Reading a minibinder's interface with a phage protein, one mutation at a time

The target is a phage protein from Aneurinibacillus, possibly a single domain of it. The site combines a helical stretch, a set of strands and nearby loops. The binder is a 65-residue minibinder made of helices and strands.

The target's sequence is: MIDGLINGMDPYDYTLFQRAKIERRVKGDDKYNPKSKIEKIAEDVPCGIGNKTGTATAIRDGIGNVEVQQLYLMHTRFPDIKAGDIITVTGGGVVFGKYRAAPPYPVMDEKGVHHYEITLEVTNDA

The binder starts as: SILEEYGVELLNVNFVEKPDGKKYLIFLFRTKSGELRELEVNARPVYEDPQYLIREFRKFFEELQ

In silico complex, binder last:
């Protein structure tokens, strides 16, 4: 038997080898910075990540007119990711990266949504 | 487990989209001898057929012996 497939576990879950922390900008109640509140939505969310076709290399000597974006593809069962969320992915004790989420795409089966696929954009915002 | 049966360790799984527009899973294994080997499968069958991943792992591990 494959590890993690005992007792009817869906083999798909075995592929969720990374973990995500999900953070979201929400409206703050601070009268000095009403739009600068970051809330943790979830952590240790099982996910998988990898390169997406069309990822461009950063432009080193462009005359300011070409923006290079490196895109990744993530999948997860977690249902509460929203466009603009900040996602930090880790695995094997290392940080894979920090990303901004595109709108999640639901992958359907006969029972409804099976999992979500989310395009991720590398973000350098600290 | 099948990993213990063949003496392999699963180190990582990547979820990628290739130029053909299809999605794949890439499994990185350490073999009994300590070598690193990769297995690539189509992602779609993994969640559509419960036995698909088991068959692909067994086929691949038999080739390592």
């Amino acid at each position: 038997m494959i590890d993690g497939l005992i007792n009817g576990m869906d083999p798909y879950d075995y592929t969720l080898f990374q973990r995500a922390k999900i953070e979201r900008r929400v409206k703050g109640d601070d009268k000095y910075n009403p739009k600068s509140k970051i809330e943790k939505i979830a952590e240790d969310v099982p996910c998988g990540i990898g390169n997406k076709t069309g990822t461009a290399t950063a432009i080193r000597d462009g005359i300011g007119n070409v923006e290079v974006q490196q895109l990744y593809l993530m999948h997860t069962r977690f249902p509460d990711i929203k466009a603009g969320d900040i996602i930090t992915v880790t695995g094997g004790g290392v940080v894979f990266g920090k990303y901004r989420a595109a709108p999640p795409y639901p992958v359907m089966d006969e029972k409804g949504v099976h999992h979500y696929e989310i395009t991720l954009e590398v973000t350098n915002d600290a | 487990s099948i990993l213990e049966e063949y003496g392999v360790e699963l180190l990582n799984v990547n979820f990628v989209e290739k130029p053909d527009g299809k999605k794949y899973l890439i499994f990185l294994f350490r073999t009994k001898s300590g070598e690193l080997r990769e297995l690539e499968v189509n992602a779609r069958p993994v969640y559509e057929d419960p036995q698909y991943l088991i068959r692909e792992f067994r086929k691949f591990f038999e080739e390592l012996q």

At the outset, the binder's first strand pairs with the target's backbone along I49 to T53, and its second strand reaches the target's T15, L73 and E117. Its helices face the target's helical stretch, including Y12 and Y14, and a patch around H114. All structures and binding effects here come from computation, with none measured in a lab.

Each variant puts one mutation into the binder and is compared with the working design, the best one so far.

Is the L53→V variant better, worse or the same at binding the target? Worse, by prediction. L53, in the binder's third helix, only grazes the target's P11 and Y14, and with valine the model finds no convincing way to dock the binder. Valine is shorter and less comfortable in a helix, so the cost may lie in reach or in the binder's own fold.

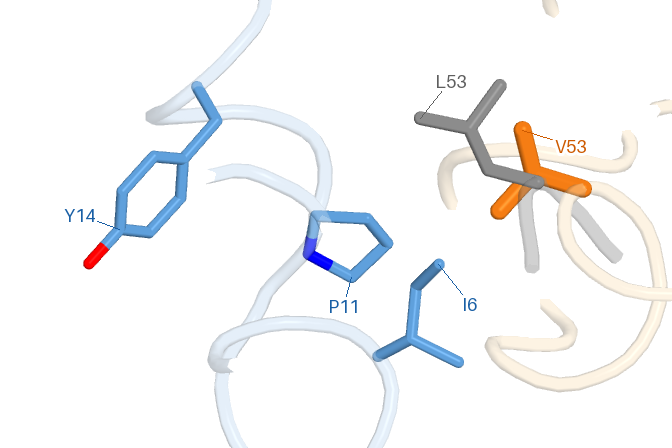
L53→V beside the target's P11 and Y14, with the old side chain in gray, the new one in orange and target residues in blue. Throughout, dashed lines are the polar contacts of just the one model drawn; only those that persist from model to model count as bonds in the text.

Does the E17→K variant bind less or more avidly than the working design? Far less avidly, the model predicts. E17, on the binder's first strand, makes backbone hydrogen bonds with the target's N51 and T53 and a salt bridge with K52. With lysine, no reliable complex emerges. Placing a positive charge next to K52 plausibly disturbs the strand pairing.

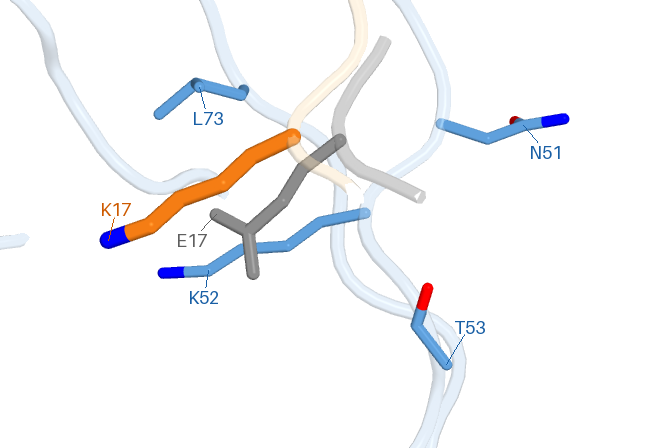
E17→K with the target's N51, K52 and T53.

Is binding lost with E17→G? No, predicted binding is about preserved. Glycine gives up the salt bridge and side-chain contact with the target's K52 but keeps the backbone pairing with N51 and T53, while the binder's N14 gains a hydrogen bond to the backbone of the target's I49. The pairing appears to matter more than the salt bridge. The working design keeps E17.

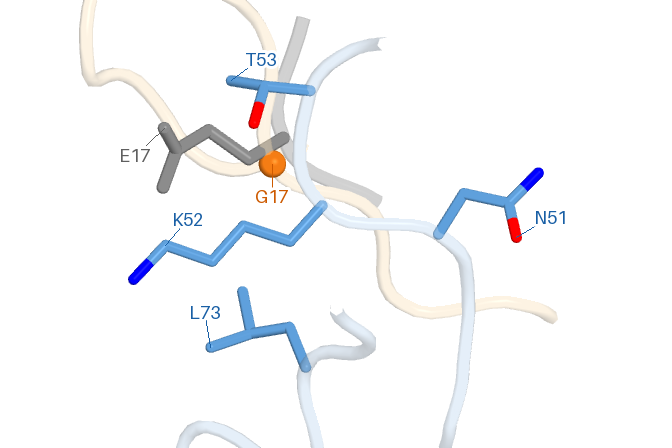
E17→G with the target's N51, K52 and T53.

How does predicted affinity change with L3→F? It rises. Leucine in the binder's first helix hardly reaches the target's Y14, whereas phenylalanine rests against it, probably helped by its larger, flat ring. Elsewhere the binder's I54 gains contact with the target's P11, while V16 loses the target's G50 and Y47 loses its Y12. F3 joins the working design.

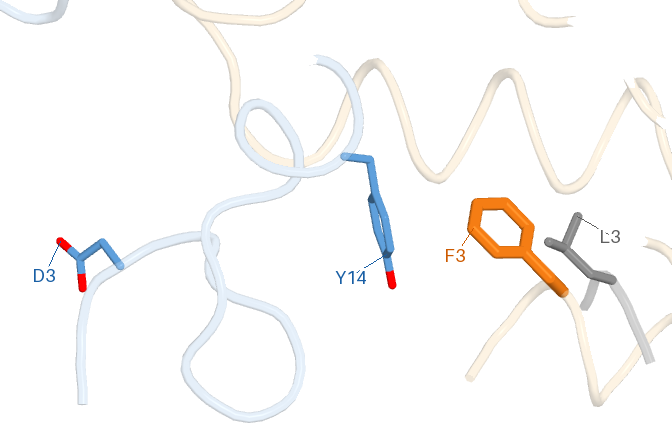
L3→F with the target's D3 and Y14.

Does V13→M make binding better, worse or the same? Much worse, in the prediction. V13, on the binder's first strand, nestles against the target's T15 and F17 and hydrogen-bonds to Q18 through its backbone. The methionine variant has no dependable bound arrangement. Compact, branched valine suits a strand, and a long, flexible side chain may not fit this space.

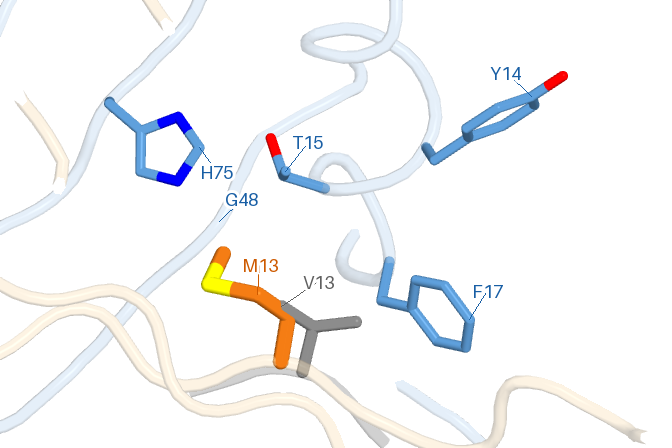
V13→M with the target's Y14, T15 and F17.

Is the P19→E variant expected to bind less or more avidly? About equally avidly. In the loop after the binder's first strand, proline and glutamate both lie against the target's T53, and the binder's V16 regains contact with the target's G50. This spot seems not to need proline's rigidity, but the mutation is not carried forward.

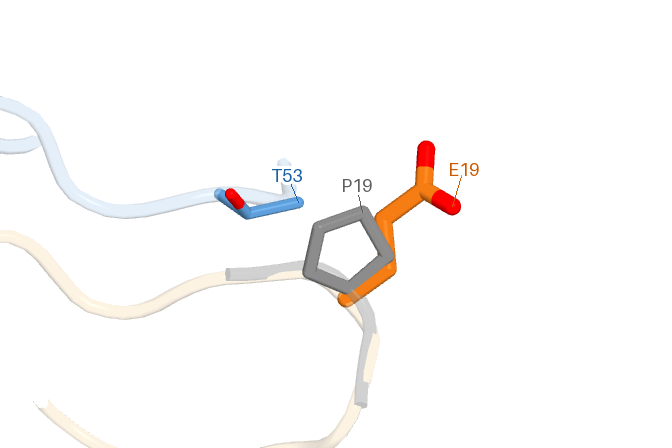
P19→E with the target's T53.

Is binding lost with P50→A? Yes, predicted binding declines. Both residues touch the target's G4 from the loop before the binder's third helix, though the binder's E17 loses one of its backbone hydrogen bonds to the target's T53. The local contacts do not explain the decline. Perhaps proline stiffens the loop and holds the neighboring helices in place.

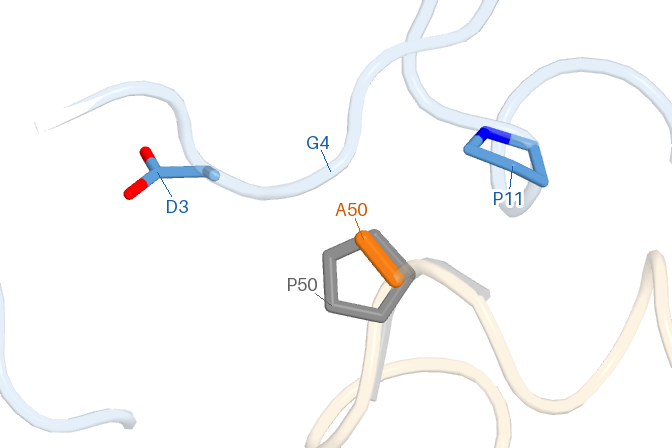
P50→A with the target's D3, G4 and P11.

What does Y47→R do to predicted affinity? It falls sharply. Y47, in the binder's second helix, lies against the target's V107, H114 and H115, and with arginine the model cannot place the binder with confidence. A patch of valine and histidine likely suits an aromatic ring better than a flexible, positively charged chain.

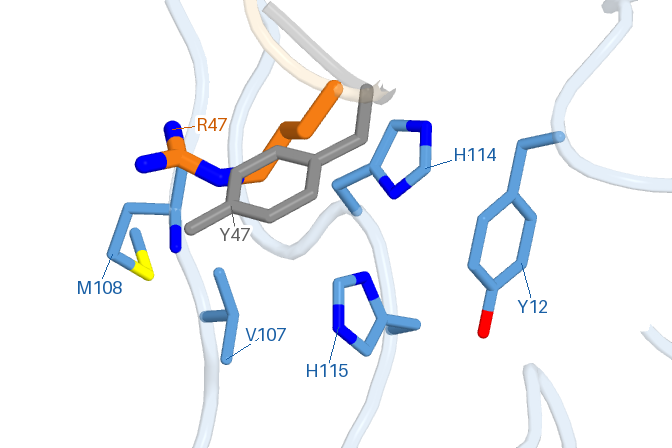
Y47→R with the target's V107, H114 and H115.

Is the L25→R variant better, worse or the same as the working design? Far worse, as modelled. L25, on the binder's second strand, sits against the target's T15. Arginine leaves no trustworthy model of the complex, possibly because it is too long for the space or its charge is costly to bury.

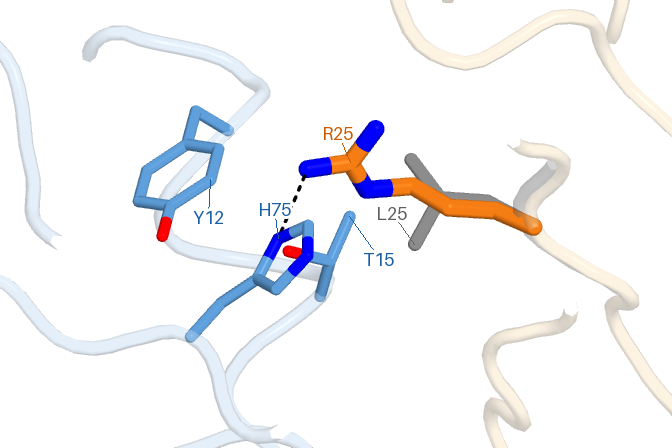
L25→R with the target's Y12, T15 and H75.

Does the E17→D variant bind less or more avidly? Far less avidly, according to the prediction. Aspartate forms a salt bridge with the target's K52, but glutamate's backbone hydrogen bonds to the target's N51 and T53 disappear. Aspartate is a poor strand former, and its short side chain may pull the backbone out of line as it reaches for K52. Glycine kept the pairing without any charge and did fine, so the pairing again looks decisive.

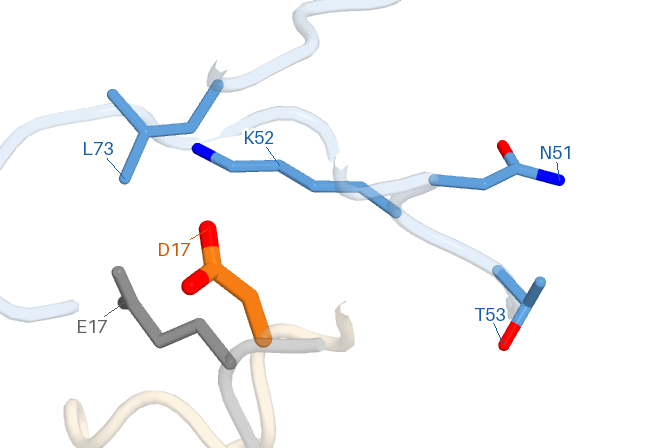
E17→D with the target's N51, K52 and T53.

Is binding lost with N14→E? No, the model predicts a gain. Asparagine on the binder's first strand only brushes the target's I49. Glutamate settles against the target's G50, and the binder's V16 comes back into contact with G50 too. No salt bridge appears, so the benefit may come from a closer fit between the strands. E14 joins F3 in the working design.

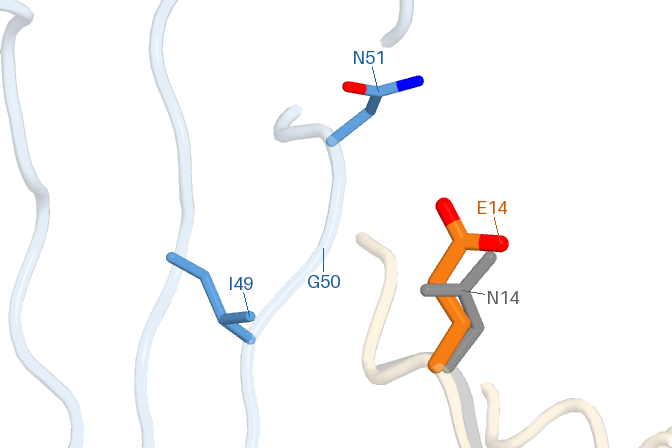
N14→E with the target's I49, G50 and N51.

How does predicted affinity respond to F15→L? It drops steeply. F15, on the binder's first strand, pairs its backbone with the target's I49 and G50 and fits among L73, M74, H75 and E117. Leucine keeps only L73 and H75, the backbone bonds go, and the binder's V16 slips off G50. The full ring seems necessary to fill this pocket and hold the strand in place.

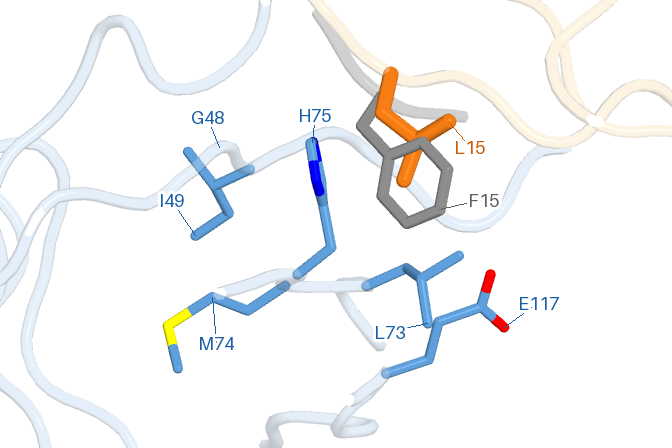
F15→L with the target's I49, L73, M74, H75 and E117.

Is the L11→I variant better, worse or the same? About the same, by prediction. Either residue on the binder's first strand makes only glancing contact with the target's F17, as might be expected of a mild swap at the rim. The binder's P50 and Q51 pick up contacts with the target's G4, to no clear benefit, and L11 stays.

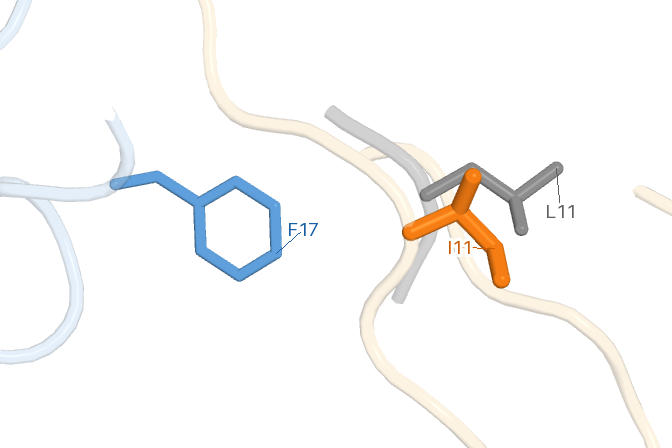
L11→I with the target's F17.

Is the L53→Y variant predicted to bind less or more avidly? Much less avidly. In the working design, the binder's L53 now leans on the target's P11, and tyrosine yields no credible docked structure. With both smaller valine and bulkier tyrosine faring worse, this helix position appears to want leucine's size and shape.

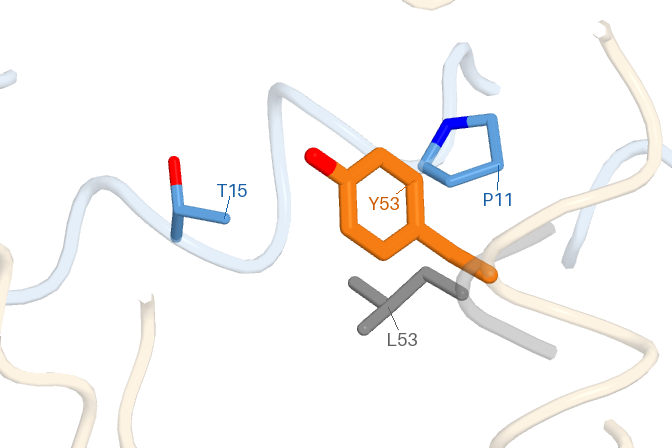
L53→Y with the target's P11 and T15.

Is binding lost with V46→N? Yes, predicted binding declines steeply. V46, in the binder's second helix, presses against the target's Y12, while asparagine only skims Y12 and T15. A polar amide is probably a poor substitute for a hydrophobic side chain against this ring.

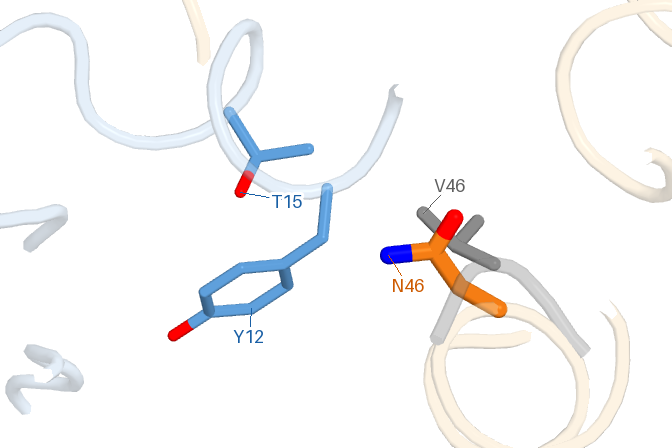
V46→N with the target's Y12 and T15.

What happens to predicted affinity with L25→H? It rises. Histidine keeps leucine's contact with the target's T15 and extends to its H75, and the binder's L53 gains contact with the target's Y14. Unlike arginine, histidine is compact and mostly uncharged, which may let it fit between these polar residues. H25 is added to the working design.

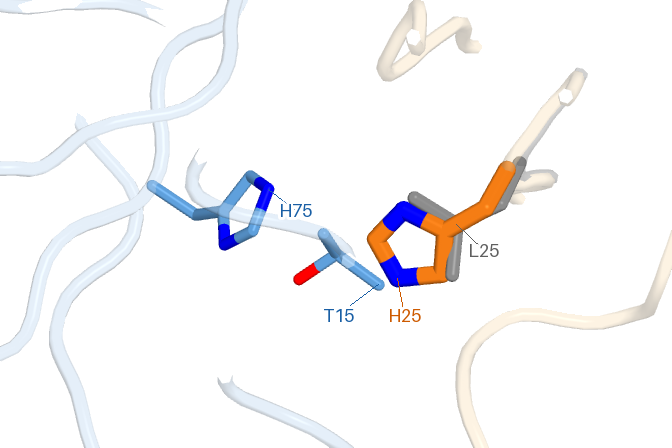
L25→H with the target's T15 and H75.

Does K18→F leave binding better, worse or the same? Worse, the model predicts. At the end of the binder's first strand, lysine and phenylalanine are both only just within reach of the target's T53. The contacts offer no explanation, though a hydrophobic ring with little to bury against may be a liability.

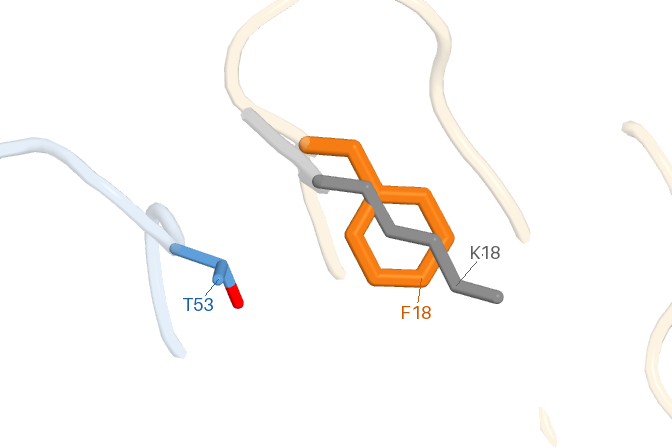
K18→F with the target's T53.

Does the L36→I variant bind less or more avidly? About equally avidly, as computed. This position on the binder's third strand has no lasting contact with the target as either residue, so a conservative swap probably has little to alter. L36 stays.

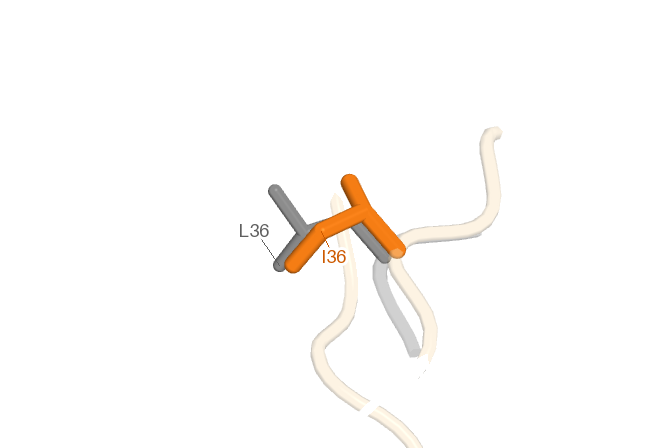
L36→I, with no target residue close enough to be drawn.

The best design overall carries L3→F, N14→E and L25→H. Its predicted binding is far better than the starting design's, and its interface is modelled with confidence.

Its sequence is: SIFEEYGVELLNVEFVEKPDGKKYHIFLFRTKSGELRELEVNARPVYEDPQYLIREFRKFFEELQ

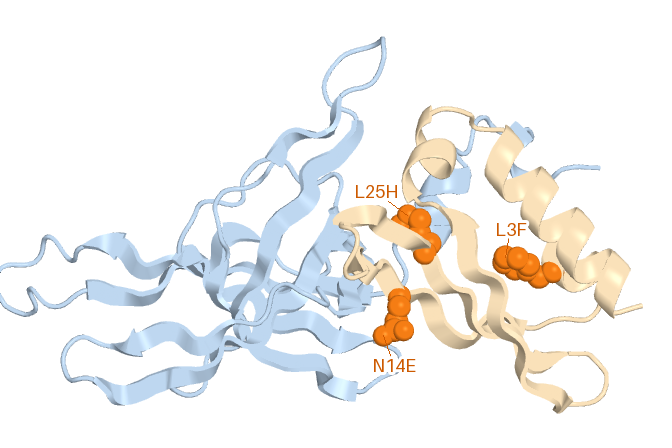
The whole final complex, with the target in pale blue, the binder in pale orange and the side chains that differ from the start as orange spheres.

For this target, the predictions favor a binder strand that stays paired with the backbone from I49 to T53. On that strand they favor compact valine at binder position 13 against the target's T15 and F17, glutamate at 14 beside its G50, and phenylalanine at 15 in the pocket of L73, M74, H75 and E117. Binder position 17 can be glutamate or glycine, both of which keep the pairing. On the neighboring strand, histidine at 25 suits the target's T15 and H75.

Around the strands, the predictions favor well-fitted hydrophobic and aromatic side chains: the binder's F3 on the target's Y14, V46 on its Y12, Y47 on its V107, H114 and H115, and L53 on its P11 and Y14, with proline kept at binder position 50.

The binder mutations the predictions argue against are lysine or aspartate at 17, arginine at 25 or 47, asparagine at 46, phenylalanine at 18, and the size changes tried at 13, 15 and 53. Binder positions 11, 19 and 36 tolerate the swaps tried, with no clear gain in predicted binding.